The target is a disulfide oxidoreductase.

Target sequence: MEHVSVVVYGADVICASCVNAPTSKDIYDWLQPLLKRKYPNISFKYTYIDITKDNDNLTDHDLQFIERIEQDELFYPLITMNDEYVADGYIQTKQITRFIDQKLVNE

Starting minibinder sequence: NQEREERIALLLNKTRARFRRLQEAIENFIAEGGDDPEAEGIVIYYANQFLYWLEEYLEALAQ

Here is the predicted structure of the unmutated complex.
């Protein structure tokens, strides 16, 4: 069975001024029931990668996305699906649903 | 010294990146009519990110 691979690249929240924003792990936990509810017919596989830790078994795509976060081109939390960019920084539900509707459901 | 200069450059880069995101968020908020609560929340989010890194940058310069 084919799965849509969902990766969340995250880090600990360091900025105190971000107290009202969800953490990267909060986004990871929130995303799973959201996608199950909105797309019950799509099989998703979820991975959380903490960019501040020594990670084993990173793919070339993982390394490229992490580098872009480290260079401040992208901001954690970063969401990808099948190794394609979906959303980063402040995560909006509509960014996610638009990506899925346009790229994964009905061309 | 070199370490100090590298840290200052890093902090400046982080500050500028968040400023660009804040600028984009403000433009989107205006384009959405200036009354969309989610667009306003994004402006506030990136304003706080920008201020945090700006303060770190200015503090590093003062040392």
């Amino acid at each position: 069975m084919e799965h849509v691979s969902v990766v969340v690249y995250g880090a600990d929240v360091i900025c105190a001024s971000c107290v009202n924003a969800p953490t990267s792990k909060d986004i990871y936990d929130w995303l799973q029931p959201l996608l199950k509810r909105k797309y019950p017919n799509i099989s998703f596989k979820y991975t959380y990668i903490d960019i501040t830790k020594d990670n084993d078994n990173l793919t070339d795509h993982d390394l490229q996305f992490i580098e872009r976060i480290e260079q401040d081109e992208l901001f954690y939390p970063l969401i990808t699906m099948n190794d394609e960019y979906v959303a980063d920084g402040y995560i909006q539900t509509k960014q996610i649903t638009r990506f899925i509707d346009q790229k994964l459901v009905n061309e | 010294n070199q370490e100090r200069e590298e840290r200052i450059a890093l902090l400046l880069n982080k500050t500028r990146a968040r400023f660009r995101r804040l600028q984009e968020a403000i433009e989107n908020f205006i384009a959405e009519g200036g009354d969309d609560p989610e667009a306003e929340g994004i402006v506030i989010y990136y304003a706080n990110q920008f201020l945090y890194w700006l303060e770190e940058y200015l503090e590093a310069l003062a040392q």

All structures and effects on binding described here are computed predictions, plausible but not measured.

The first variant, R21I, is predicted to shift binding sharply for the worse when placed in the starting design, our initial template. On binder helix 1, R21 forms a salt bridge with target D88, hydrogen-bonds to the backbone of target E73 and lies against target F75. Isoleucine keeps some hydrophobic surface but has neither the charge nor the reach of arginine, which may be why the binder can no longer be placed reliably. The template keeps R21.

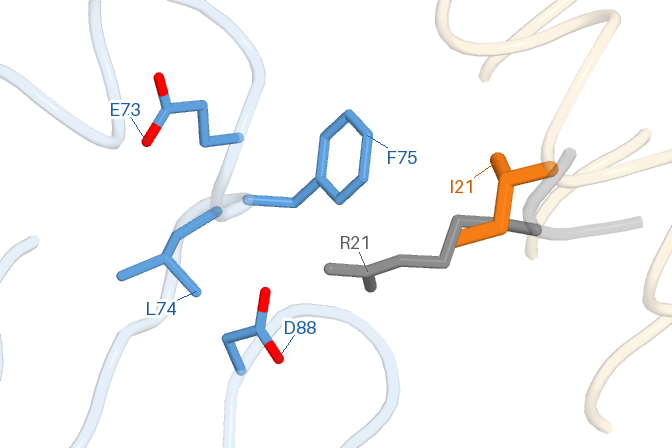
R21I beside target E73, F75 and D88, with the old side chain gray, the new one orange and target residues blue. Here and below, any dashes link polar atoms that lie close in one sampled model; the text counts only contacts that most of the models share.

N13H with E55R appears to improve predicted binding. Binder N13 hydrogen-bonds to target D72, whereas the histidine rests against D72 and bonds to the backbone of target Q71. Position 55 makes no lasting contact in either form, so the histidine is the more obvious explanation, although added positive charge could also help at a distance. Both mutations enter the template.

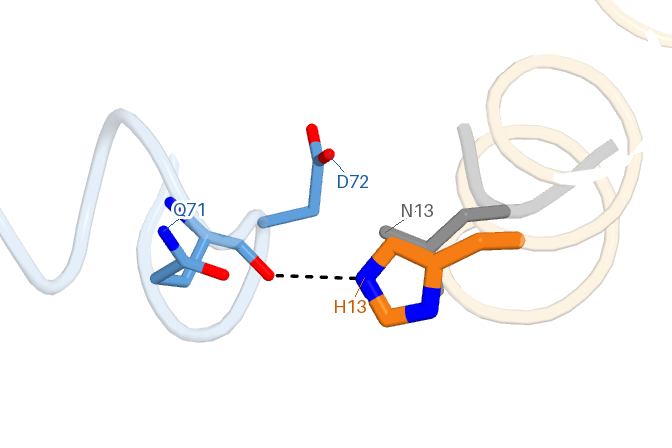
N13H with target Q71 and D72.

Taken together, E38V and Y52Q are predicted to disfavor binding strongly. On binder helix 2, E38 hydrogen-bonds to target Q92, which the short, nonpolar valine only grazes. Binder Y52 covers target A16 and S17; glutamine gains a hydrogen bond to S17 but gives up A16. Either loss could be responsible, and neither mutation is kept.

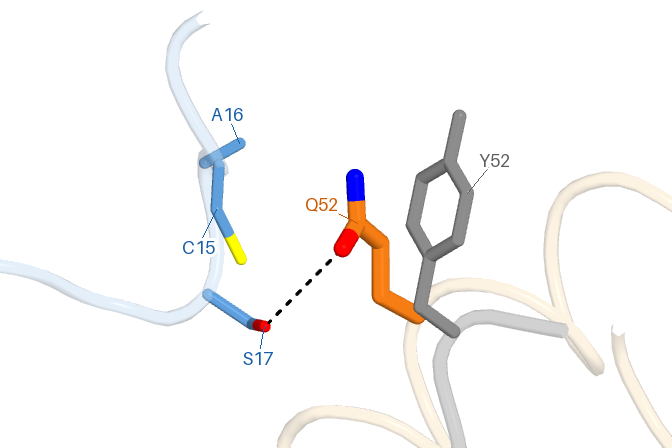
Y52Q with target C15, A16 and S17.

N48K, when placed in the template, leaves predicted binding about where it was. The asparagine only brushes target S17 and V19, and lysine adds an equally faint contact with target N20. Neither polar side chain seems to engage this loop, and N48 stays.

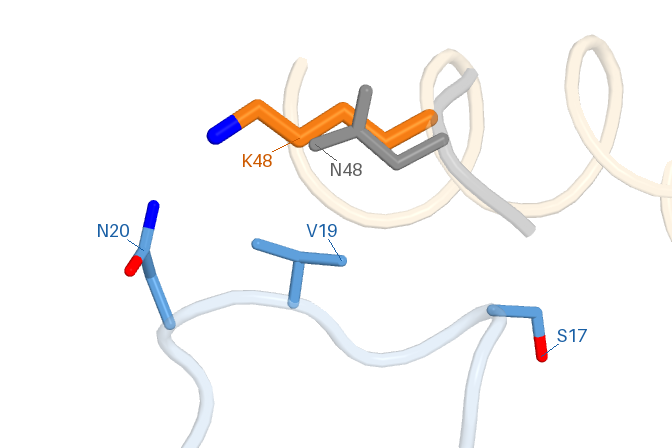
N48K with target S17, V19 and N20.

R21V with Y45M appears to impair modelled binding severely. Valine cannot make the arginine's salt bridge, and methionine replaces a ring that lies against target A21, G89 and Y90. No dependable complex emerges, and the pair is dropped. Given R21I, losing the arginine may be enough, so little can be concluded about Y45M.

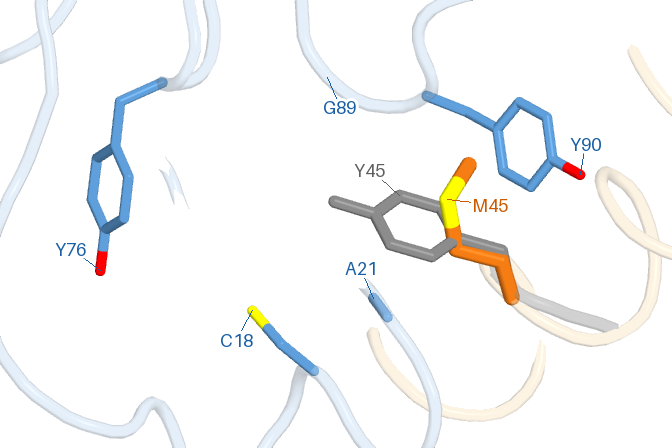
Y45M, laid onto the template's pose, with target A21, G89 and Y90.

Taken on its own, Y45W is predicted to disfavor binding. Tryptophan meets the same target residues as tyrosine, A21, G89 and Y90, so the contacts do not explain the decline. The larger ring may simply fit less well. Y45 stays.

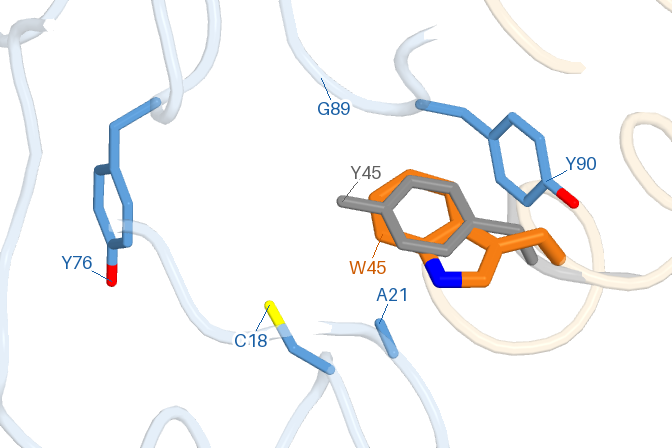
Y45W with target A21, G89 and Y90.

Placing I42Q and Y46I in the template leaves computed binding roughly unchanged. Binder Y46 lies against target F75 and Y90 and hydrogen-bonds to the Y90 backbone, while isoleucine there has no steady partner. At position 42, glutamine adds hydrogen bonds to target Q92 and the Y90 backbone, where isoleucine offers only packing. Elsewhere, binder E32 gains a salt bridge to target R98, binder E38 moves its hydrogen bonding from target Q92 to T93, and binder R21 loses its bond to target E73. Gains and losses may cancel, and the pair is not adopted.

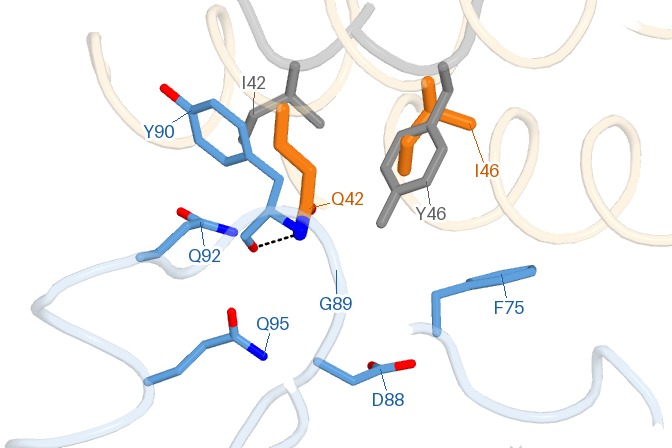
I42Q and Y46I with target F75, Y90 and Q92.

R21Y with Y46Q appears to weaken predicted binding greatly. Both original side chains touch target F75, and the new tyrosine cannot replace the charge pairing with target D88. The binder again finds no convincing position, suggesting that aromatic bulk is no substitute for R21, though Y46Q may share the blame. The template stands.

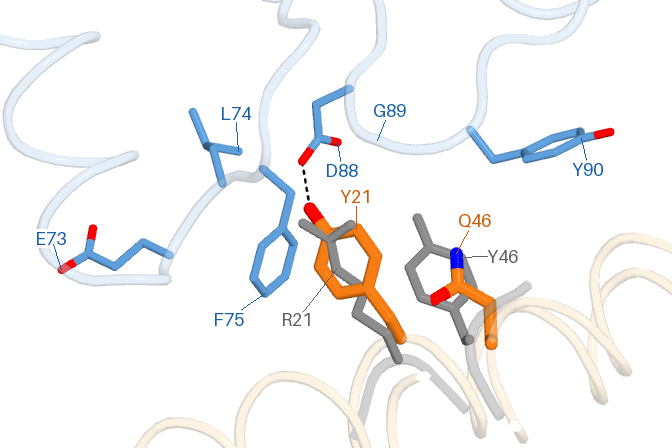
R21Y and Y46Q with target E73, F75, D88 and Y90.

As a pair, K14Y and A17H are expected to disfavor binding heavily. The first removes a salt bridge to target D72, and the second puts a ring where a small methyl group meets target F75. Lost attraction or crowding could each explain why the modelled complex becomes uncertain. Neither is kept.

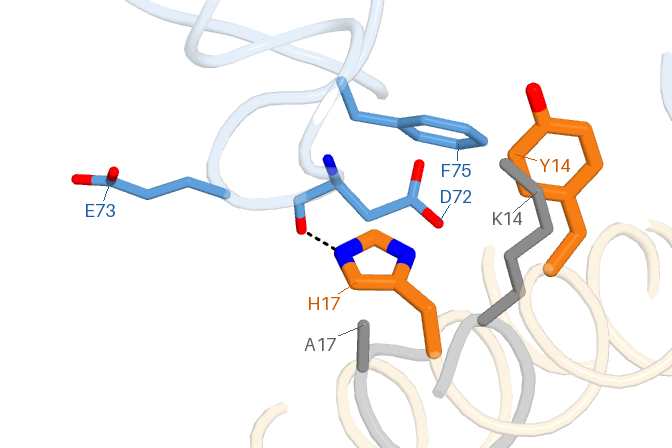
K14Y and A17H with target D72, E73 and F75.

R21N, introduced into the template, gives a large unfavorable shift in predicted binding. Asparagine can form hydrogen bonds, but it is neutral and probably too short to span target E73 and D88, and no reliable binding mode results. Aliphatic, aromatic and polar replacements now all point to a need for a long, positive side chain. R21 remains.

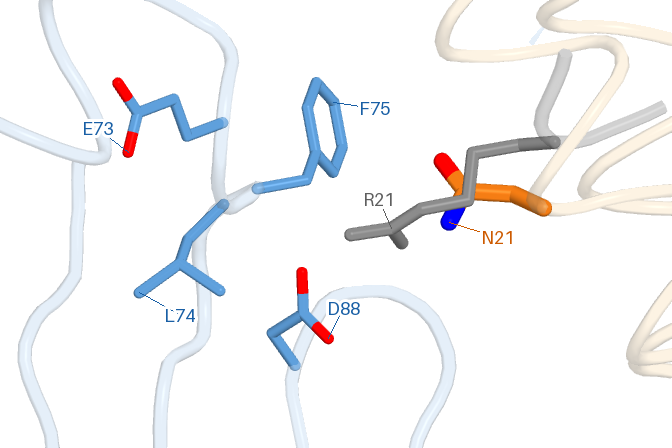
R21N with target E73, F75 and D88.

G41I with N48M appears to improve modelled binding. Binder G41 scarcely reaches target Y90, whereas isoleucine packs against it, and binder E38 now touches that tyrosine too. Methionine at 48 only skims target S17. Better burial of the Y90 ring is a plausible cause, although neither mutation is tested alone. Both join the template.

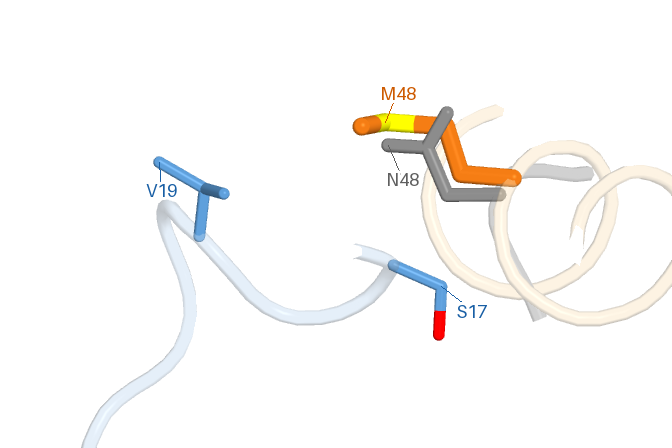
N48M with target S17 and V19.

Together, E38F and I41N are predicted to disfavor binding. Phenylalanine loses the glutamate's packing against target Y90 and Q92 and its hydrogen bond to Q92, while asparagine largely withdraws from Y90. A new contact between binder Q49 and target S17 apparently does not compensate, so the template is unchanged.

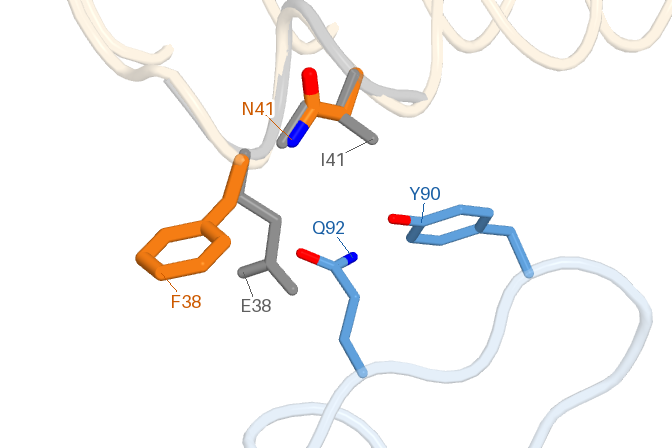
E38F and I41N with target Y90 and Q92.

H13F and E38M, placed in the template, shift expected binding far in the unfavorable direction. Phenylalanine still touches target Q71 and D72, and methionine still touches target Q92, but the hydrogen bonds at both positions disappear. Binder A17 also moves from target F75 to D72. Packing alone seems insufficient at one or both mutated sites, and the pair is discarded.

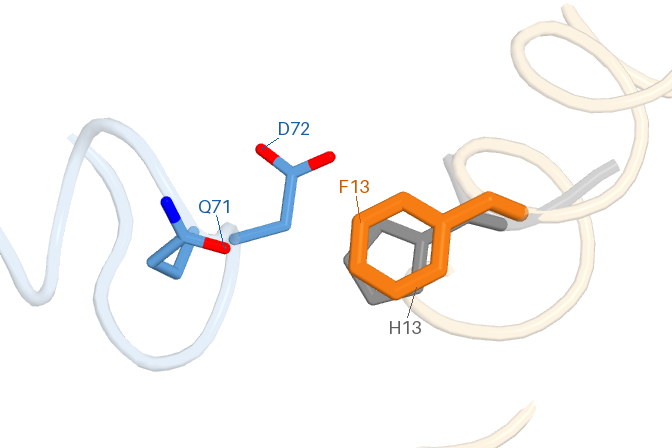
H13F with target Q71 and D72.

I42A appears to strengthen predicted binding. Isoleucine contacts target Y90 and Q92, while alanine keeps only Y90. The gains lie elsewhere: binder E32 and D36 form salt bridges with target R98 and K94, respectively, and binder E38 bonds to the backbone of target T93. In exchange, binder A17 leaves target F75, binder E38 leaves target Y90, and binder R21 loses its bond to target E73. Removing the branched side chain may let this end of the binder settle toward the target's basic helix, consistent with the similar shift in the variant containing I42Q. A42 enters the template.

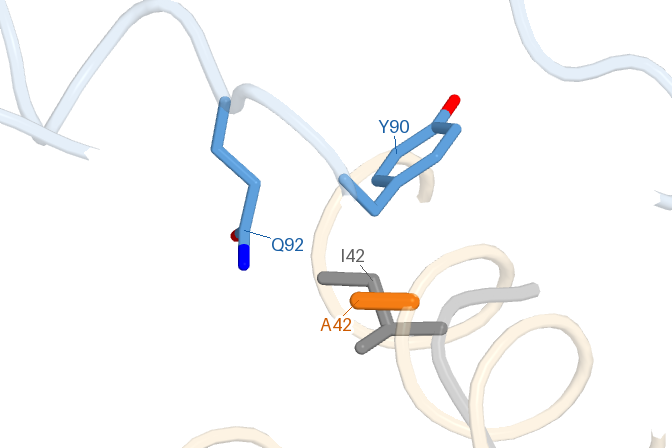
I42A with target Y90 and Q92.

In combination, H13E and W53Y are computed to disfavor binding. Glutamate loses the histidine's contacts with target Q71 and D72, perhaps because D72 repels it. Tyrosine at 53 makes only a glancing contact with target S17, where tryptophan has no steady one. Binder Y46 also loses a hydrogen bond that it makes to the backbone of target D88 in the template. Neither mutation is retained.

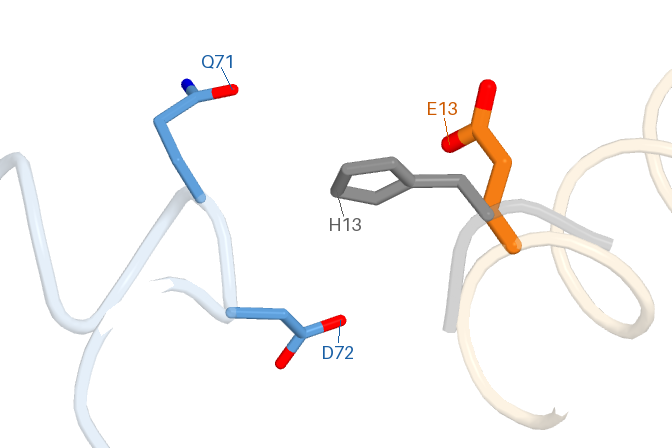
H13E with target Q71 and D72.

Y46H and Q49G, when placed in the template, shift predicted binding unfavorably. Binder Y46 lies against target F75 and Y90 and bonds to the backbones of target D88 and Y90, but the smaller histidine hardly reaches Y90. Glycine removes the hydrogen bond from binder Q49 to target S17, and the salt bridge from binder R18 to target D72 also goes. These losses cannot be weighed separately, and the template stands.

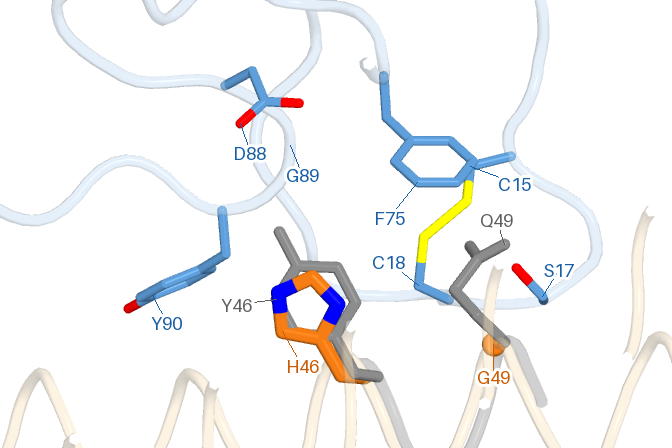
Y46H and Q49G with target S17, F75, D88 and Y90.

E32R with E38D appears to impair computed binding severely. Binder E32 pairs with target K94 and R98, so arginine puts a positive charge beside like charges. The shorter aspartate at 38 bonds to target Y90 and Q92 instead of T93, and the backbone of binder A39 loses its bond to Q92. Repulsion is a likely contributor, though the shortening may matter too. Both glutamates stay.

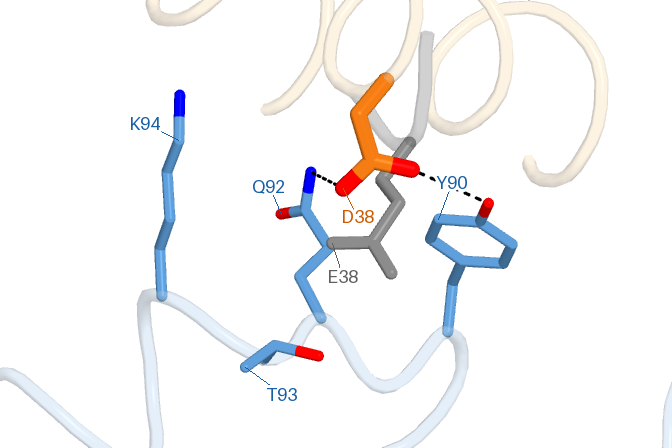
E38D with target Y90, Q92 and T93.

Taken on its own, E38R is expected to disfavor binding. Glutamate fits against target Q92 and T93 and hydrogen-bonds to both the backbone and side chain of T93. Arginine, a poor hydrogen-bond acceptor, merely grazes target Y90 and Q92. A new bond from binder R20 to the backbone of target E73 seems not to repay the loss, and E38 is kept.

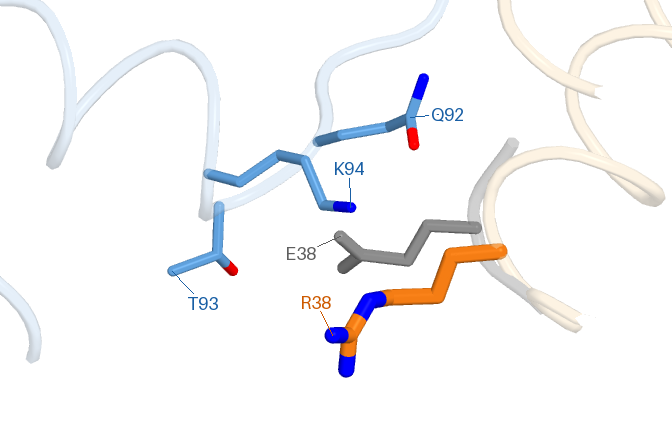
E38R with target Q92, T93 and K94.

Adding A39M and Y46R to the template shifts predicted binding steeply for the worse. With methionine, position 39 loses its backbone hydrogen bond to target Q92. Arginine at 46 still bonds to the backbone of target D88 but abandons target F75 and Y90. Binder E38 and A42 gain contacts with target K94 and Q92, respectively, while binder E32 loses K94 and binder M48 loses its packing against target V19. The missing aromatic ring probably contributes, but its effect is not isolated. Neither mutation is adopted.

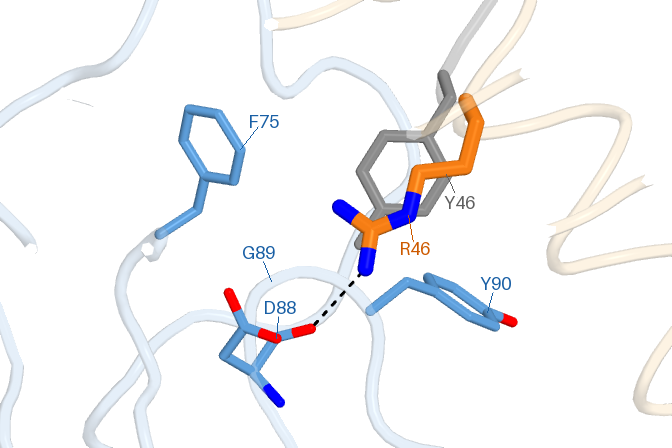
Y46R with target F75, D88 and Y90.

The best design carries N13H, G41I, I42A, N48M and E55R. It has a confidently modelled interface and is predicted to bind far better than the starting design.

Final sequence: NQEREERIALLLHKTRARFRRLQEAIENFIAEGGDDPEAEIAVIYYAMQFLYWLREYLEALAQ

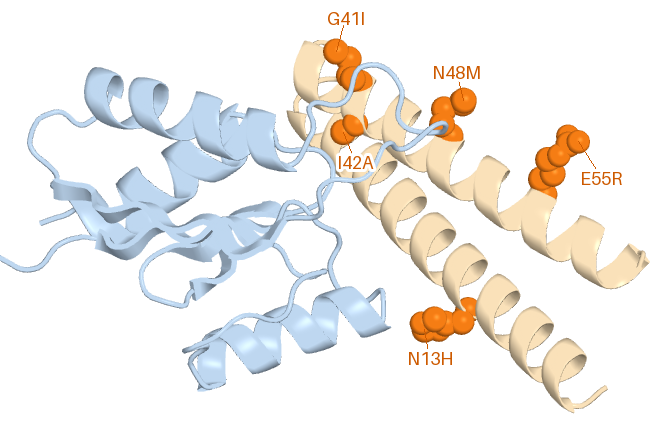
The whole final complex, with the target pale blue, the binder pale orange and side chains that differ from the start as orange spheres.

Against this target, the predictions favor a binder that matches two oppositely charged patches and covers the aromatic residues F75 and Y90. On the acidic side, the clearest preference is for binder R21 against target D88 and F75. Binder K14 and R18 supply positive charge to target D72, and H13 offers a ring that can hydrogen-bond to the backbone of target Q71. On the basic side, acidic binder residues at 32 and 36 suit target K94 and R98, and glutamate at 38 reaches target T93.

Around target Y90, the favored binder has a hydrophobic isoleucine at 41, a small alanine at 42 and tyrosines at 45 and 46. Binder M48, Q49 and Y52 meet the target loop containing S17 and V19, although their individual value is less certain. Single mutations argue against replacing R21, enlarging Y45 to tryptophan or reversing the charge at 38. Paired mutations suggest, more tentatively, avoiding negative charge at 13, positive charge at 32, nonpolar side chains at 13 and 38, and loss of the tyrosine at 46.